Interviewer: A glutamate on the target's helical surface meets a leucine, a tyrosine and a lysine from our starting nanobody. The target is the Lachnospiraceae CRISPR-associated protein Cas8c/Csd1, subtype I-C/Dvulg, possibly one domain of it.

The target sequence is: MSLNEESRNRDYLYGRLLAMADRIEYRTFDRDEDGKRVTNAKRYMNAFAQHPYQTWKVLEERIQPYLQKLDIKERNSYNKTLDEIYELFDEKEFTNNDRLEGLYLLGYHSQSYELKYRPKKAEEEKE

The starting nanobody is: QVQLVESGGGLVQAGGSLRLSCGASGTLSSDALMGWYRQASGKQRELVASIITPDATYYADSVKGRFTISRDNAKNTVYLQMNSLKPEDTAVYYCKASDLEGGIVYEYWGQGTQVTVSS

Modelled complex:
């Protein structure tokens, strides 16, 4: 499941954002929480699909406390990826709150796979 | 429906302190996101601090180390302790709460409280 880093499709890009929110919160879990706690991204996936712009405003705010718990290198890596996603959005499409169609699931799973199996730190990117 | 009411704003000299309170007039979940935004004249509203739980808080770089956010779930109230205030902290401070329940996003804003920091 290969991430398409060049896609400008609104639904795909929103899927990538949802995966970022999921990963950021998950990375703050203690070991004894793993497998027992569900991220807000997973809890609110249906709301996100129905009202992506409105729900993202809420989720984007909710990830900030979690981002601030992460070490600076990991935080910077996630913020860089978020900025890359935002740059791919057409402004009209970012504010389009209409329900997402099936490509958002592809974006979600592709981004999740990339984060899980190809994590990178700022120092490693220069290589 | 939830209503948010801010209090504690006012005029204070630089270096002084203020404590803002925001009470909710309805039911919010214990993991609702609560926070403070501010808007200086002629500028965009910006996030100052937010809290989900005591160990999940956010502070903007401009206030980190000077401001502390806390929450009392029993009273549905969020507080912003503002120490070492600077003239650039002058703004209208808005309380915000957001909650995601049963597939529905709930978002609430207070009407704001003025904070003015004189040199």
């Amino acid at each position: 499941m290969s991430l398409n880093e060049e896609s400008r499709n609104r639904d795909y890009l929103y899927g990538r954002l949802l995966a970022m929110a999921d990963r950021i919160e998950y990375r703050t879990f203690d070991r004894d929480e793993d497998g027992k706690r569900v991220t807000n991204a997973k809890r609110y996936m249906n709301a996100f699909a129905q009202h992506p712009y409105q729900t993202w405003k809420v989720l984007e705010e909710r990830i900030q406390p979690y981002l601030q718990k992460l070490d600076i290198k990991e935080r910077n890596s996630y913020n860089k990826t978020l900025d890359e996603i935002y740059e791919l959005f057409d402004e009209k499409e970012f504010t389009n709150n209409d329900r997402l169609e099936g490509l958002y699931l592809l974006g979600y799973h592709s981004q999740s796979y990339e984060l899980k199996y190809r994590p990178k730190k700022a120092e490693e990117e220069k290589e | 429906q939830v209503q948010l009411v801010e209090s504690g704003g006012g005029l204070v000299q630089a270096g002084g302190s203020l404590r803002l309170s925001c009470g909710a007039s309805g039911t919010l979940s214990s993991d609702a996101l609560m926070g403070w935004y501010r808007q200086a004249s002629g500028k965009q509203r910006e996030l100052v601090a937010s809290i989900i739980t005591p160990d999940a808080t956010y502070y903007a770089d401009s206030v980190k180390g000077r401001f502390t956010i806390s929450r009392d779930n029993a009273k549905n109230t969020v507080y912003l302790q503002m120490n070492s205030l600077k003239p650039e902290d002058t703004a209208v401070y808005y309380c915000k709460a957001s909650d995601l329940e049963g597939g529905i996003v709930y978002e609430y804003w207070g009407q704001g409280t003025q904070v003015t920091v004189s040199s």

How do they fit together?

Designer: All structures and binding outcomes here are computed, not measured. That glutamate is Glu61, counting sequentially along each chain, without antibody numbering. Binder Leu33 rests against it, Tyr37 hydrogen-bonds to it and Lys96 forms a salt bridge. Mutations are always in the binder, each made on the best design so far, the template.

Interviewer: Would you expect S50F and A56V, in CDR2, to destabilise the complex?

Designer: Yes, it is predicted to be less stable. Phe50 leans on target Glu61 and Pro65, which serine only grazes, and Val56 adds Pro65 to its Tyr66 contact. But binder Leu33 loses Glu61 and Ile52 loses Tyr66, so the added bulk may displace existing packing.

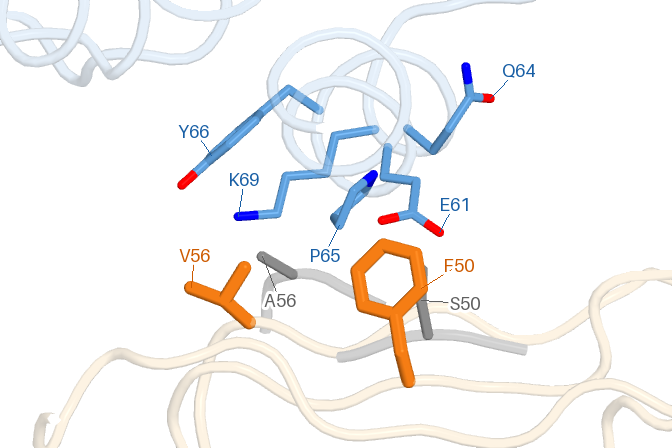
A56V and S50F, with old side chains gray and new ones orange, beside target Glu61, Pro65 and Tyr66 in blue. In every panel, a dashed line is a polar contact in that particular model; a bond that most other predictions lack is treated as absent in the text.

Interviewer: Do T57F and Y58F in CDR2, with S98G in CDR3, make the binder less effective?

Designer: Yes, far less in the prediction, with no reliable bound arrangement. In the template, Tyr58 lies against target Gln64, Pro65 and Gln68, Ser98 meets Val58, and Thr57 is peripheral. The mutations' effects cannot be separated.

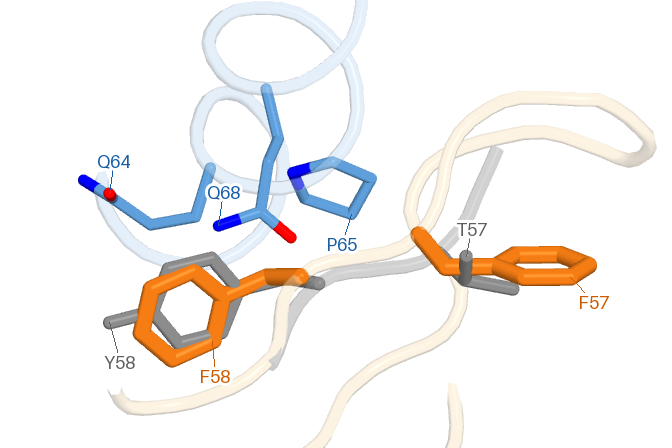
Y58F and T57F laid onto the template's pose, near target Gln64, Pro65 and Gln68.

Interviewer: Suppose CDR3 carries S98F and V105G. Is this a poorer binder?

Designer: A much poorer one is expected, and its placement is uncertain. Ser98 and Val105 both touch target Val58, and Val105 also reaches Thr55. Phenylalanine may crowd that patch while glycine leaves a gap.

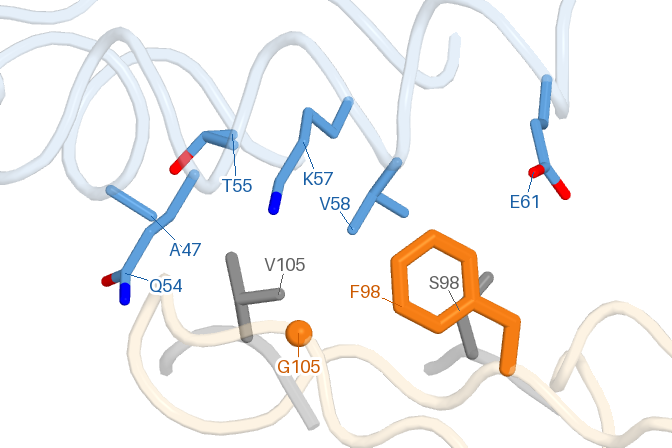
S98F and V105G near target Thr55 and Val58.

Interviewer: With I52L in CDR2 and L100Y in CDR3, is binding tightened or loosened?

Designer: Seemingly neither, as modelled, so the template stays. Leu52 keeps target Pro65 and Tyr66 but loses Arg62. Tyr100 still touches target Tyr44, trades Val58 for Ala47, and replaces a backbone hydrogen bond to Tyr44 with a bond to Arg43's backbone. These exchanges may cancel.

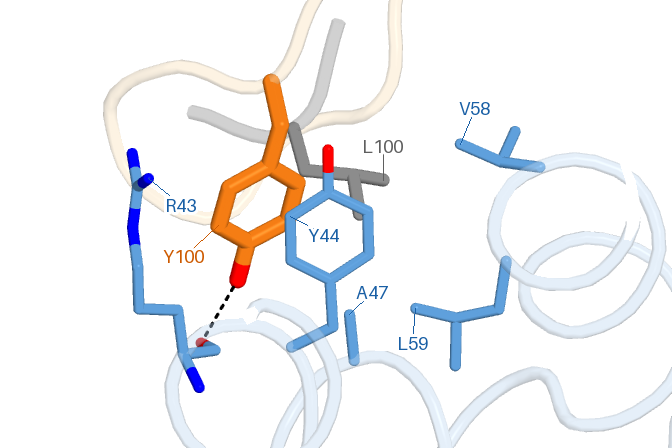
L100Y among target Arg43, Tyr44, Ala47 and Val58.

Interviewer: Would Y58S, with L100G and G103D in CDR3, destabilise the complex?

Designer: Yes, severely, by a prediction that finds no convincing fit. Gly103 only brushes target Ala47, but shrinking Tyr58 and Leu100 plausibly strips packing from both the Pro65 and Tyr44 regions of the target.

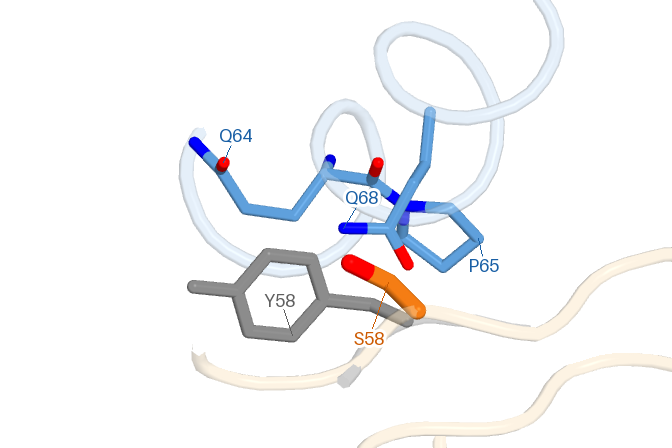
Y58S laid onto the template's pose, beside target Gln64, Pro65 and Gln68.

Interviewer: Do A56Q, Y58S and Y59L, all in CDR2, render it less effective?

Designer: Yes, predicted binding is weaker. Gln56 keeps target Tyr66, and Leu59 keeps the backbone bond to Gln68. Ser58 still touches Gln64 and Pro65, and hydrogen-bonds to Gln68 instead of lying against it. The missing aromatic surface may be the cost.

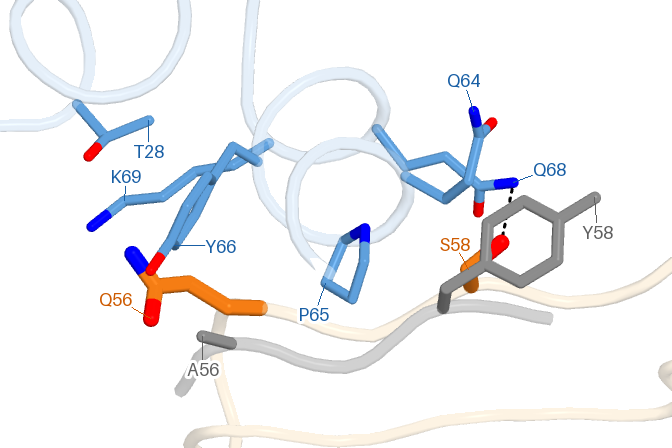
Y58S and A56Q beside target Gln64, Pro65, Tyr66 and Gln68.

Interviewer: Suppose I52T comes with E107K in CDR3. Does binding suffer?

Designer: Greatly, the prediction says, leaving no trustworthy pose. Threonine offers less nonpolar surface where Ile52 meets target Arg62, Pro65 and Tyr66. Glu107 skims target Lys57, so a lysine there might be repelled.

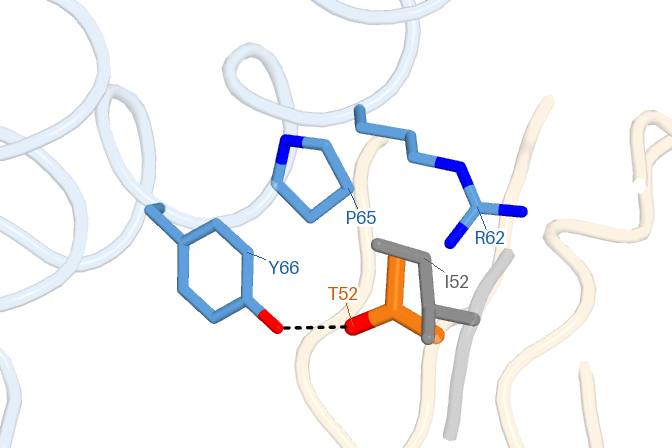
I52T beside target Arg62, Pro65 and Tyr66.

Interviewer: With D31Y in CDR1, plus I52F and Y58L, is binding tighter or looser?

Designer: Far looser, as computed, with the docking unresolved. Tyrosine cannot reproduce Asp31's salt bridge to target Arg43, and the other mutations reshape side chains that meet target Pro65. Any could contribute.

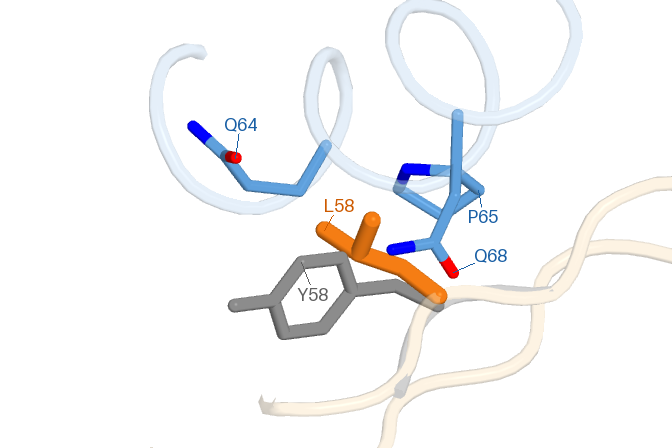
Y58L laid onto the template's pose, near target Gln64, Pro65 and Gln68.

Interviewer: Would you expect T57V, S98R and G103K to destabilise the complex?

Designer: Yes, a large loss is predicted, without a dependable structure. Thr57 and Gly103 hardly engage the target, so one suspect is the long, charged Arg98 where serine meets nonpolar target Val58.

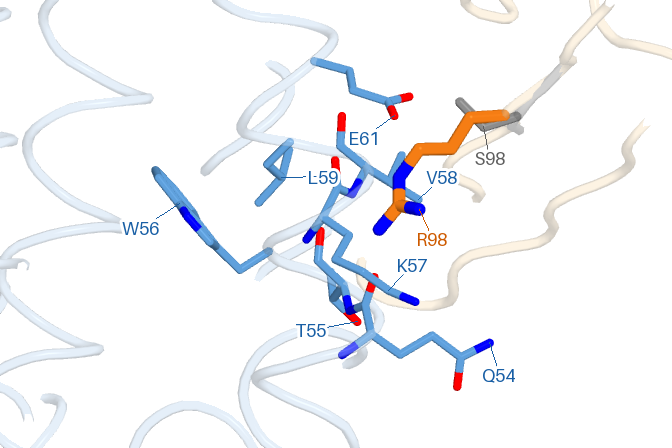
S98R laid onto the template's pose, near target Lys57, Val58 and Glu61.

Interviewer: Do D55G in CDR2, Y58V and L100F make it less effective?

Designer: Yes, much less, as modelled. Gly55 forfeits the salt bridge to target Lys69, and binder Val58 loses Pro65, though Ala56 picks that up. Phe100 still touches target Tyr44 but loses the backbone bond to it and the contact with target Val58. Binder Tyr59's bond to Gln68 also goes.

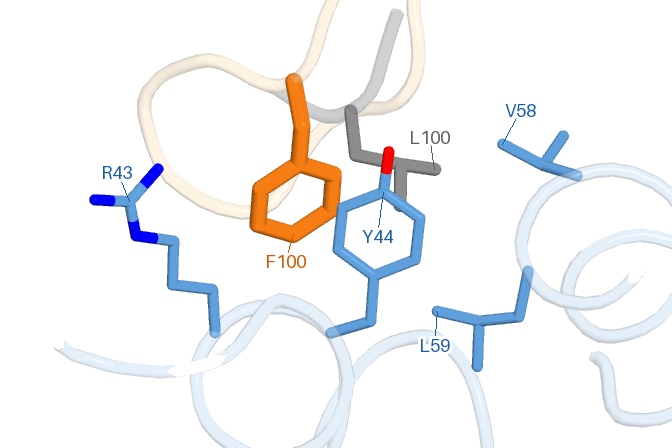
L100F beside target Arg43, Tyr44 and Val58.

Interviewer: Suppose A32Q in CDR1 accompanies S98W. Is the mutant a poorer binder?

Designer: Far poorer in the prediction, and it cannot be placed with confidence. Ala32 only skirts target Arg62, while tryptophan may be too large for Ser98's place against target Val58.

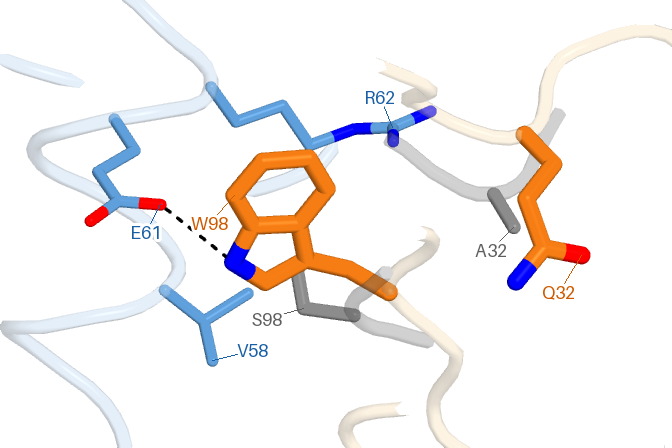
S98W and A32Q near target Val58, Glu61 and Arg62.

Interviewer: With S50N, D55Y and Y59N, does binding tighten or loosen?

Designer: Predicted binding hardly moves, so the template stands. Asn50 gains a hydrogen bond to target Glu61's backbone and rests on Pro65. Tyr55 exchanges the Lys69 salt bridge for a backbone hydrogen bond. Asn59 retains the bond to target Gln68, which uses the binder's backbone.

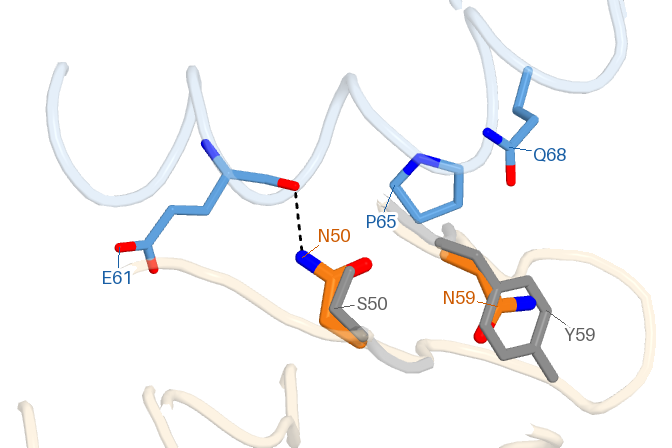
S50N and Y59N beside target Glu61, Pro65 and Gln68.

Interviewer: Would D55S and A56K destabilise the complex?

Designer: No, it is predicted to be stabilised, and this mutant becomes the template. Ser55 swaps the salt bridge with target Lys69 for a backbone hydrogen bond. Lys56 reaches Lys69 as well as Tyr66, perhaps using its long hydrocarbon stem, and binder Asp31 gains a salt bridge to Arg62. Neither mutation can take sole credit.

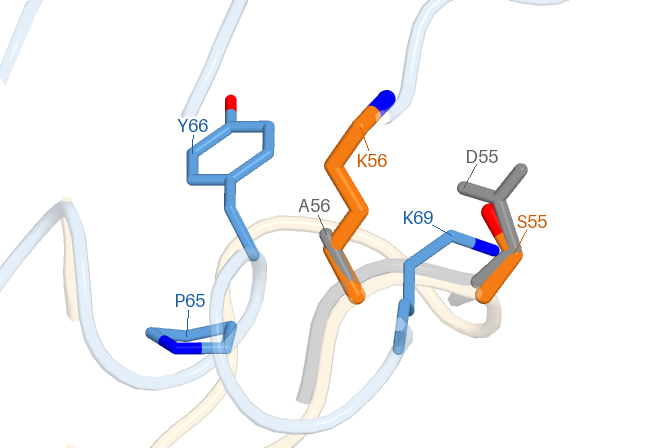
A56K and D55S beside target Pro65, Tyr66 and Lys69.

Interviewer: Do L33H in CDR1, L100W and V105T render this template less effective?

Designer: Yes, far weaker binding is expected, with no clear pose. Leu33 covers target Glu61 and Arg62, Leu100 meets Tyr44, and Val105 meets Val58. More polar or bulkier replacements may spoil that aliphatic packing.

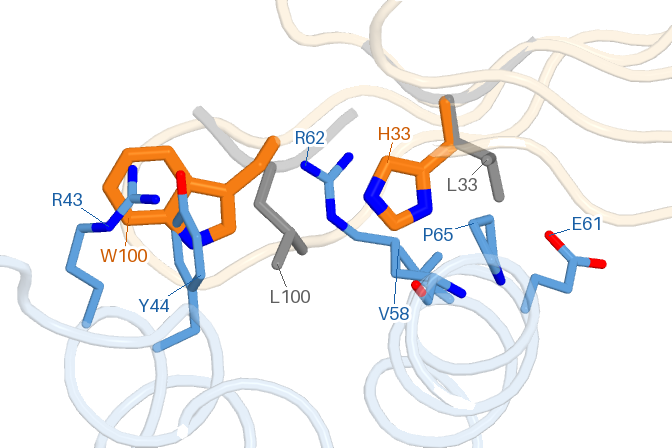
L100W and L33H laid onto the template's pose, near target Tyr44, Glu61 and Arg62.

Interviewer: Suppose K56F and T57P join K96H in CDR3. Is it a poorer binder?

Designer: Yes, poorer as computed. Phe56 keeps target Tyr66 and Lys69 and adds Thr28, while Pro57 stays peripheral. His96, shorter than lysine and mostly neutral, loses the salt bridge to target Glu61, a plausible cause.

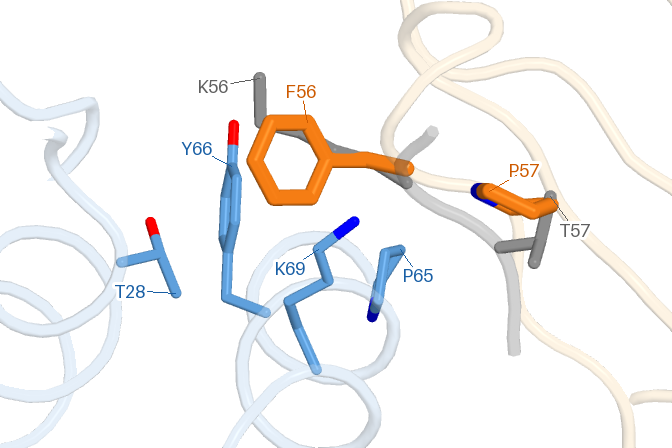
K56F and T57P near target Thr28, Pro65, Tyr66 and Lys69.

Interviewer: With S98A, V105L and E107L, is binding tightened or loosened?

Designer: Tightened, by the look of the prediction, making this the template. Ala98 keeps target Val58, and Leu105 extends from Val58 to Tyr44 and Thr55. Leu107 moves from Val58 to Gln54 and removes a negative charge near target Glu61. Fuller packing and less repulsion may both help.

Elsewhere, framework Leu47 gains target Glu61 and binder Thr53 bonds to Asp34, while Lys56 now pairs with Asp32 and Asp34. Binder Ile52 releases Tyr66, and Tyr58 and Tyr59 release Gln68.

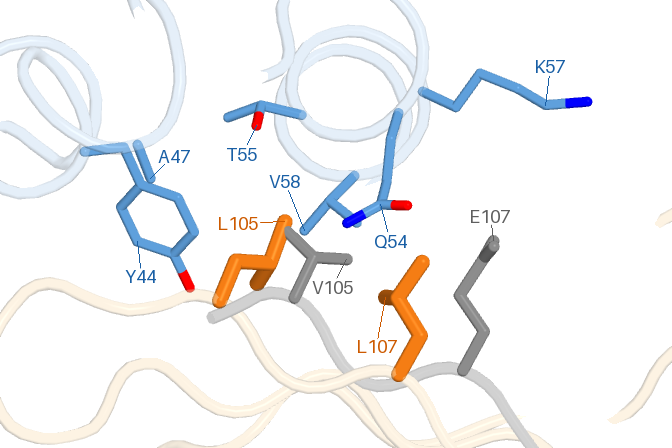
V105L and E107L among target Tyr44, Gln54, Thr55 and Val58.

Interviewer: Would you expect K56R, K96H and L107R to destabilise the complex?

Designer: Yes, heavily in the prediction, and the binder shifts. Arg56 loses the salt bridges to target Asp32 and Asp34 and approaches positive Arg37. His96 offers target Glu61 only a hydrogen bond. Arg107 leaves target Gln54 for Val58 and a salt bridge to Glu61, but sits near Lys57. The binder's Leu47 and Thr53 contacts vanish too. Lost charge pairs and repulsion probably outweigh the new bridge.

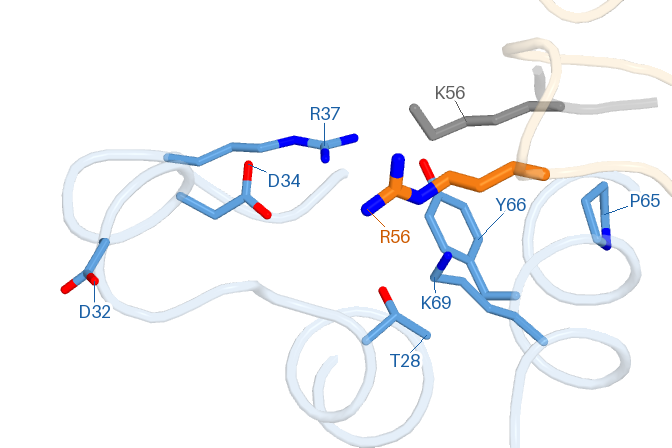
K56R near target Asp32, Asp34, Arg37 and Tyr66.

Interviewer: Which design comes out best overall?

Designer: The one carrying D55S, A56K, S98A, V105L and E107L, predicted to bind far better than the start, with a confidently modelled interface.

Its sequence is: QVQLVESGGGLVQAGGSLRLSCGASGTLSSDALMGWYRQASGKQRELVASIITPSKTYYADSVKGRFTISRDNAKNTVYLQMNSLKPEDTAVYYCKAADLEGGILYLYWGQGTQVTVSS

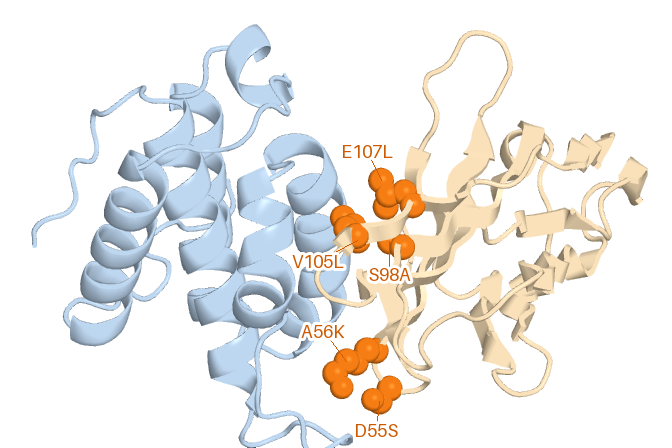
The whole final complex, with the target pale blue, the binder pale orange and the mutated side chains as orange spheres.

Interviewer: What does this target want from a binder?

Designer: The predictions favor matched charges: binder Lys96 against target Glu61, Asp31 against Arg43 and Arg62, and Lys56 against Asp32 and Asp34. Binder Leu33, Tyr37 and Leu47 surround Glu61, while the small, polar Thr53 and Ser55 hydrogen-bond to Asp34.

They also favor aliphatic packing, with a small Ala98 on target Val58 and leucines at binder positions 100, 105 and 107 across target Tyr44, Gln54, Thr55 and Val58. Tyr58 is worth keeping, since every mutant replacing it fares worse, whereas Leu52 and Tyr100 are tolerated together.

They disfavor bulk or glycine at binder position 98, histidine at 96, glycine or threonine at 105, and positive charge at 107. Every mutant combines mutations, so each of these preferences remains an inference.